# Mutational analysis of a nanobody designed against a PriB/PriC domain protein

Target, primosomal replication protein PriB/PriC domain protein from Enterobacterales: MSQTQRAILQALYDDYVQAEHAVLKGRSITLNGQSMTMENLAEIRKGREQLARQLQDLTGRRPLYRTARFS

Starting nanobody: QVQLVETGGGLVQAGGSLRLSCAASGSTSSINVVGWFRQAPGKEREFVATISAGPGSTYYADSVKGRFTISRDNGKNMVYLQMHSLKPEDTAIYYCAAIIYDVGNGGALYFYWGQGTQVTVSS

Modelled complex:
Amino acid sequence: MSQTQRAILQALYDDYVQAEHAVLKGRSITLNGQSMTMENLAEIRKGREQLARQLQDLTGRRPLYRTARFS
Amino acid sequence: QVQLVETGGGLVQAGGSLRLSCAASGSTSSINVVGWFRQAPGKEREFVATISAGPGSTYYADSVKGRFTISRDNGKNMVYLQMHSLKPEDTAIYYCAAIIYDVGNGGALYFYWGQGTQVTVSS
């Protein structure tokens, strides 16, 4: 089940990062069925930071883009 | 209040292909992620693939990467799992899940499940 939680949390984290970047560029983006704009920046950042903590708690790593795959 | 209905399961020969569909209805605007999961007899339900409802990012379990593709049709509230190069090990009940992320409740994940569709891959 940790692979499931990790995959879901990673997908959500990436969504929030994309939303943050879009609104900082003056664009809107749909997140959670809502059109998010610069007015929502604080809410977006809160979600991203919560997801980062949850991913860190699950994996023990920051940042999450590091690869540990060996083949 | 999210209802999910899976279709497209069936019996297929090893090496074959199937496309599963997941129709979502009800209060779908809050869904953050839609995923496919599977459960073989005597095993735990396992992650197969996810797609985010917003930007559409996709993730796959290692066992299906390169063979399965998740996609969505925004206009129809549909999510699909295209399966190629099917193996007997892929035999399972496949479930669609809608996942809601609640930042205001400590980042809780809430799952809404469909009833599942059987996929059987014969050797």

The site comprises two helical stretches of the target, Q3–Q18 and K46–Q54, and a strand-and-loop segment, I29–G33. Numbering is sequential along each chain and follows no antibody scheme. All structures and binding outcomes are computational estimates, and none has been measured.

## Trial 1: Y59I+Y101F

Grafting Y59I+Y101F onto the starting design leaves its predicted grip about unchanged. In CDR2, I59 still packs against target Q10 and A11 but loses the hydrogen bond to D14. In CDR3, F101 gives up the bond to target Q54 while adding contact with Y16 and G47. New packing may offset the missing hydroxyls. The starting design remains the running best.

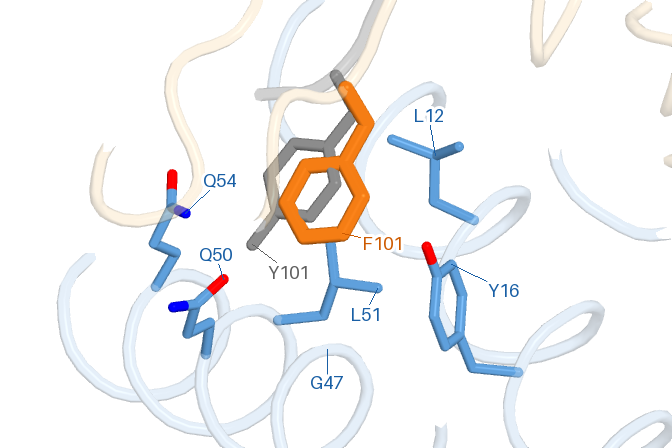
Y101F near target L12, Y16, L51 and Q54, with the old side chain gray, the new one orange and target residues blue. Each close-up shows one of several predicted models, with close polar atoms joined by dashes; only those that persist from model to model count as bonds in the text.

## Trial 2: T50E+S57A+Y101I

Incorporating T50E+S57A+Y101I is predicted to reduce affinity sharply, and no reliable complex emerges. CDR2 residue T50 lies near target I8 and A11, plausibly a poor setting for a charge. S57 makes little contact, whereas binder Y101 offers target L12 and L51 a ring that isoleucine lacks. No single mutation can be blamed.

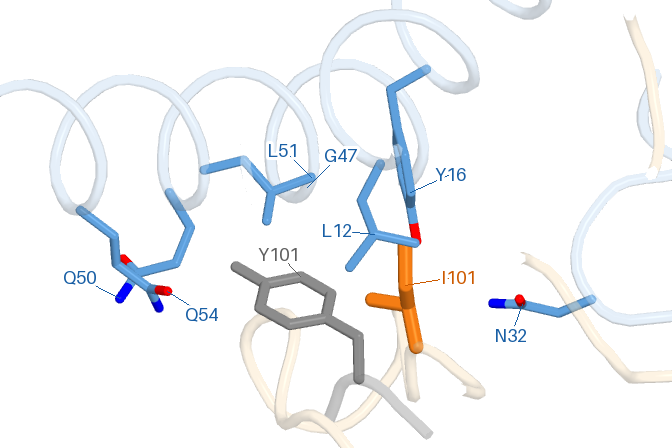
Y101I near target L12, Y16, L51 and Q54.

## Trial 3: S52G+G54L

Against the running best, S52G+G54L is computed to be positive for binding. G52 forfeits a hydrogen bond to target D15, but the backbones of binder A53 and L54 now bond to that aspartate. Leucine also packs against target D15, Q18 and I29, filling space that glycine probably left empty. Both CDR2 mutations are carried forward.

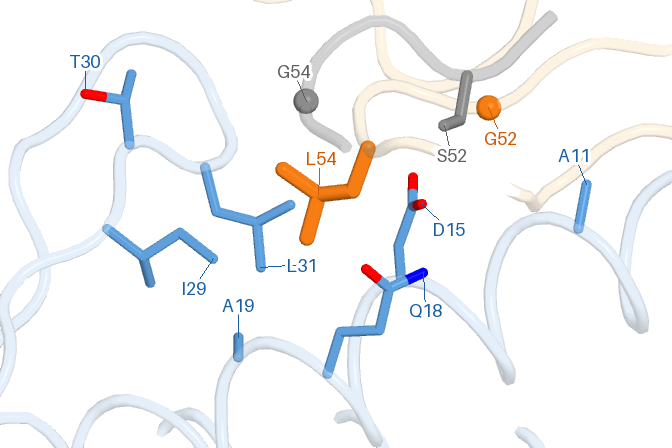
S52G+G54L near target A11, D15, Q18 and I29.

## Trial 4: G52S

With G52S, the binder is expected to hold the target about as tightly as the running best. Serine regains its bond to target D15 and touches A11, while binder T50 loses a bond to the backbone of target A7. This reversion suggests that L54 supplied the preceding gain. G52 stays.

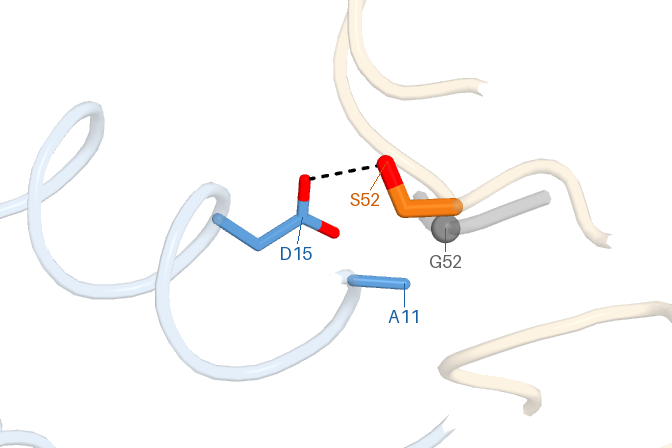
G52S near target A11 and D15.

## Trial 5: L54I+V103H+G106D

In a word, the prediction for L54I+V103H+G106D is worse. I54 preserves the leucine's contacts. In CDR3, H103 adds hydrogen bonds to target Y16, N32 and E43 but loses valine's contact with K46, and D106 only grazes target Q50. The new bonds may not repay the cost of shedding water from polar groups, though the mutations are not separated.

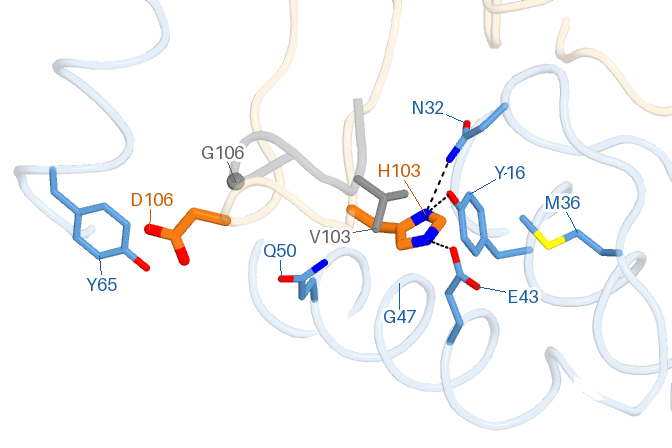
V103H+G106D near target Y16, N32, E43 and Q50.

## Trial 6: A53S+G56H+G107T

Grafting A53S+G56H+G107T onto the running best loosens its modelled grip. S53 adds hydrogen bonds to target D15 and N32, and H56 makes little contact. T107 loses the glycine's backbone bond to target Q54, and binder S29 no longer bonds to target G33. Replacing two glycines may distort the CDR2 and CDR3 loops.

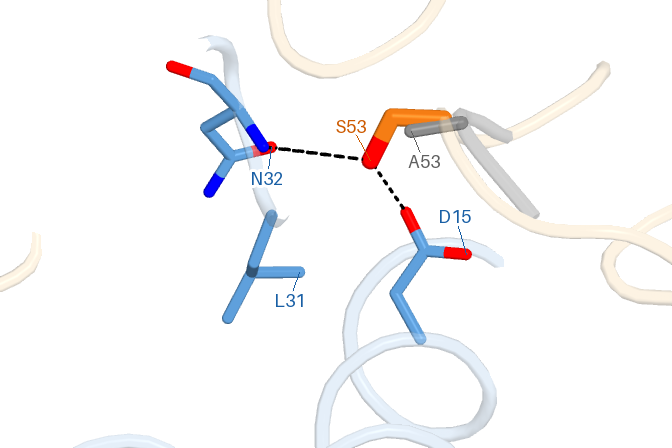
A53S near target D15, L31 and N32.

## Trial 7: S29H+G56R+I99R

Incorporating S29H+G56R+I99R is expected to reduce affinity greatly, leaving no dependable binding mode. CDR1 residue S29 had paired backbone to backbone with target G33, while G56 scarcely touched the target. CDR3 residue I99 had packed against target I8, so a charge at this hydrophobic contact is a plausible but unproven cause.

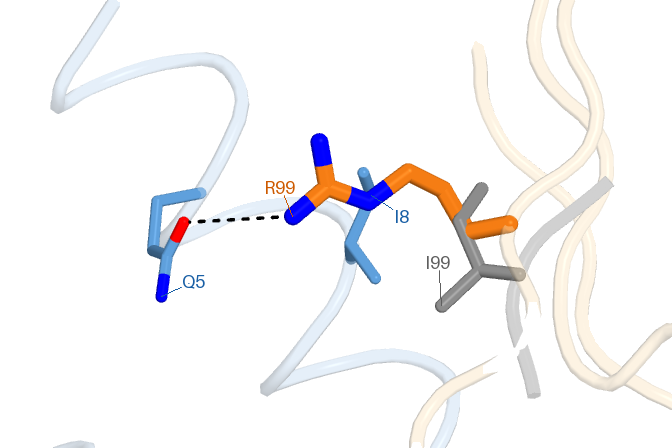
I99R near target Q5 and I8.

## Trial 8: T50M

Relative to the running best, T50M is computed to be negative for binding. Methionine adds packing against target I8 but cannot retain threonine's hydrogen bond to the A7 backbone. G52S lost that bond without penalty, so the longer side chain may instead fit poorly against the helix.

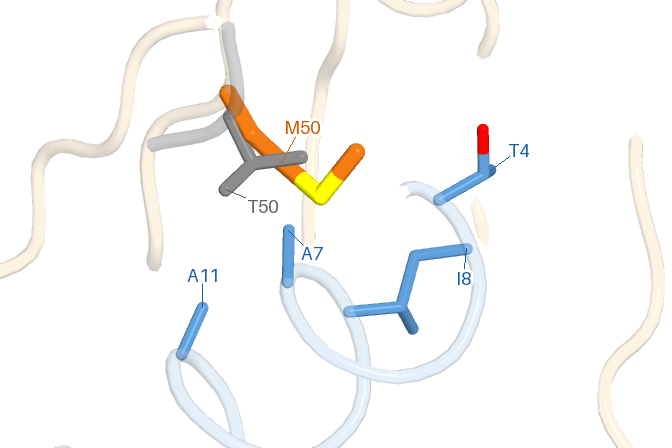
T50M near target A7, I8 and A11.

## Trial 9: S57L+Y59I+G106E

With S57L+Y59I+G106E, the binder is predicted to hold the target more loosely. L57 exchanges hydrogen bonds to target D15 and Q18 for packing against D14, I59 loses its bond to D14, and E106 remains peripheral. Polar losses in CDR2 or the added CDR3 charge could be responsible.

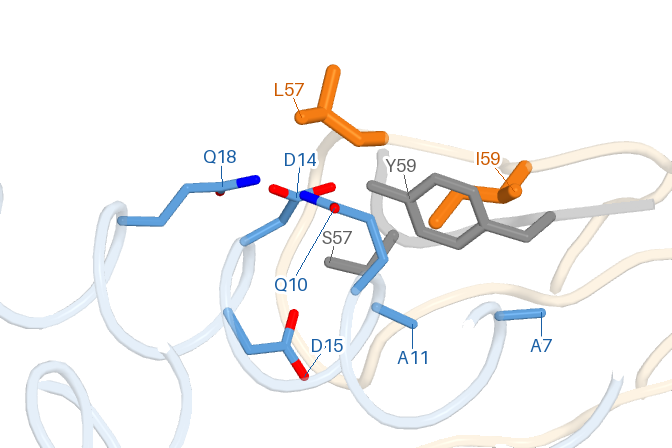
S57L+Y59I near target Q10, A11, D14, D15 and Q18.

## Trial 10: S57F

The computed effect of S57F is best summed up as neutral. Phenylalanine also abandons serine's bonds to target D15 and Q18, but it reaches D14 and F70, and binder L54 gains contact with target L31. Those bonds therefore appear replaceable. S57 stays.

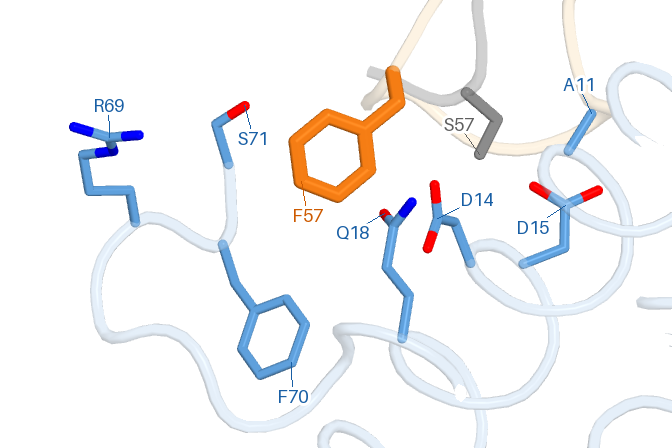
S57F near target D14, D15, Q18 and F70.

## Trial 11: G52D+L109I

Grafting G52D+L109I onto the running best greatly loosens its predicted grip, and no convincing complex forms. Aspartate at binder position 52 would sit close to target D15, inviting charge repulsion. L109 in CDR3 only brushes target I8, L9 and L12, making its conservative replacement the less likely cause.

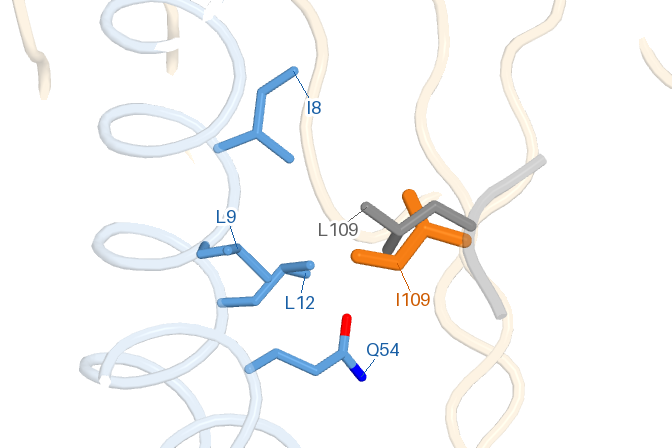
L109I near target I8, L9 and L12.

## Trial 12: S30R+G52I+Y101I

Incorporating S30R+G52I+Y101I is predicted to reduce affinity severely, with no trustworthy pose. Binder S30 had only slight contact with target N32. I52 may crowd target A11 and D15, while I101 removes a ring that packed against target L12, Y16, G47 and L51. Y101I has now accompanied two collapses, though never alone.

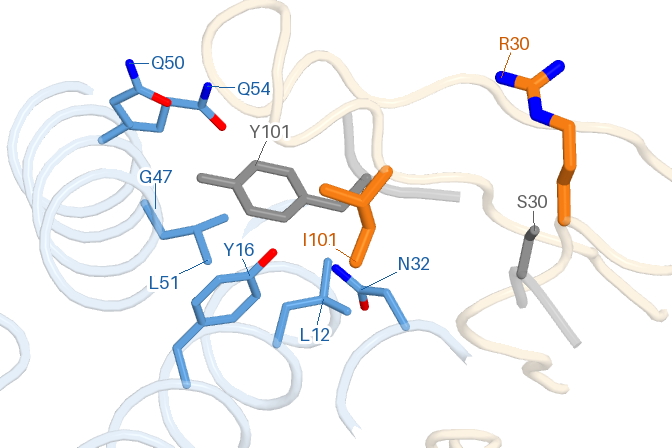
Y101I+S30R near target L12, Y16, N32 and L51.

## Trial 13: Y59R

Compared with the running best, Y59R is computed to be positive for binding. Arginine preserves packing against target Q10 and A11 and replaces the hydrogen bond to D14 with a salt bridge. Charge complementarity probably helps, as may new contacts from binder F37, L54 and L109. R59 is carried forward.

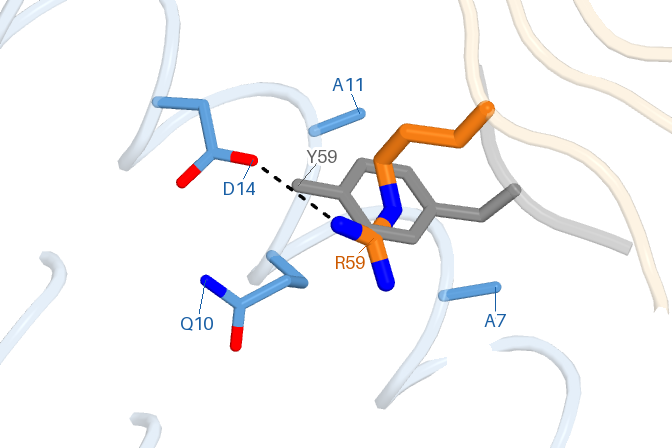
Y59R near target Q10, A11 and D14.

## Trial 14: R59Y+G106T

With R59Y+G106T, the binder is expected to hold the target more loosely. Tyrosine touches target A7 but trades the D14 salt bridge for a hydrogen bond, while T106 remains marginal to target Q50 and Q54. Undoing the preceding gain could suffice to explain this, leaving the effect of T106 uncertain.

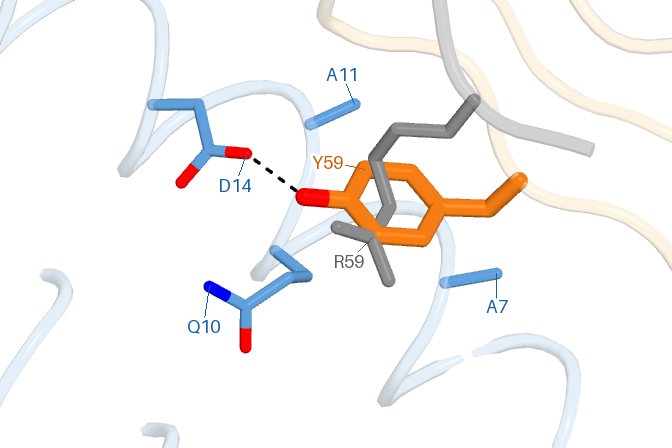
R59Y near target A7, Q10, A11 and D14.

## Trial 15: V103I

In a word, V103I is predicted to be worse. Isoleucine still meets target Y16 and G47 but loses contact with K46 and the backbone bond to Q50. Binder Y101 loses its bond to Q50 too, suggesting that even one extra carbon shifts CDR3.

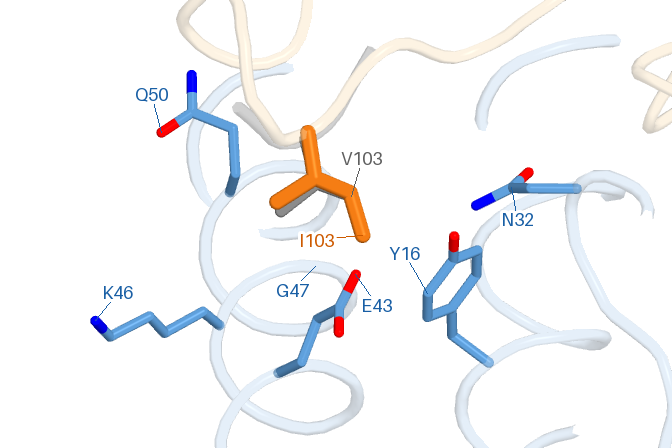
V103I near target Y16, K46, G47 and Q50.

## Trial 16: L54I+P55V+R59Y

Grafting L54I+P55V+R59Y onto the running best improves its modelled grip. I54 keeps contact with target Q18 and I29 and restores a backbone bond to D15. Where proline scarcely touched the target, V55 packs against D14 and Q18 and adds its own backbone bond to D15, plausibly through the amide hydrogen that proline lacks. Together these appear to outweigh the salt bridge lost with R59Y, and all three mutations are kept.

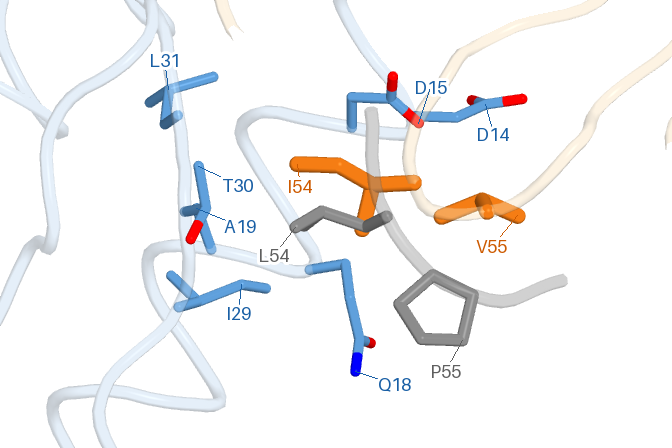
L54I+P55V near target D14, D15, Q18 and I29.

## Final design

The overall best carries S52G+G54I+P55V relative to the start. It has a confidently modelled interface and is predicted to bind far better than the starting nanobody.

Final sequence: QVQLVETGGGLVQAGGSLRLSCAASGSTSSINVVGWFRQAPGKEREFVATIGAIVGSTYYADSVKGRFTISRDNGKNMVYLQMHSLKPEDTAIYYCAAIIYDVGNGGALYFYWGQGTQVTVSS

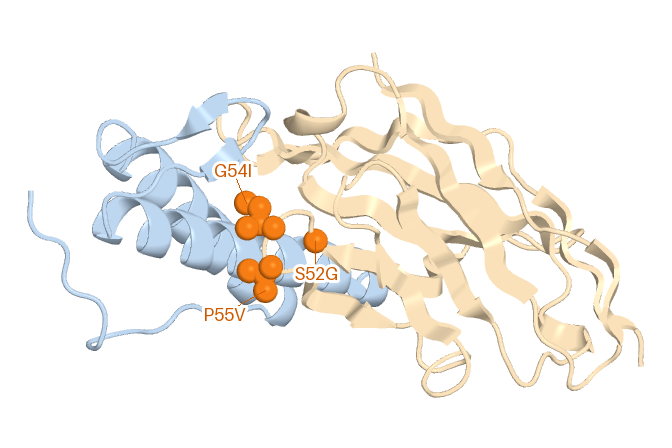
The final complex, with the target pale blue, the binder pale orange and side chains that differ from the start as orange spheres.

## What the target wants from a binder

The predictions favor a CDR2 whose backbone at positions 53–55 hydrogen-bonds to target D15, with leucine or isoleucine at 54 against target Q18 and I29. Valine at 55 suits the best combination, and glycine or serine suffices at 52. Binder position 59 packs against target Q10 and A11 and can engage D14 through tyrosine or arginine. Arginine is favored in the direct comparison but is untested alongside V55.

The remaining interface rests on hydrophobic binder residues: framework F37 and F47 against the start of the first target helix, I99, L109 and F111 around target I8, an aromatic at 101 against target L12 and L51, and valine at 103 beside target Y16 and G47. Binder S29 and G107 add backbone bonds to target G33 and Q54.

The predictions disfavor methionine at binder position 50 and isoleucine at 103. Combined mutations also suggest avoiding charge at 50 or 99, aspartate or isoleucine at 52, loss of the ring at 101, and replacement of the glycines at 56, 106 and 107. Additional hydrogen bonds alone do not ensure better predicted binding.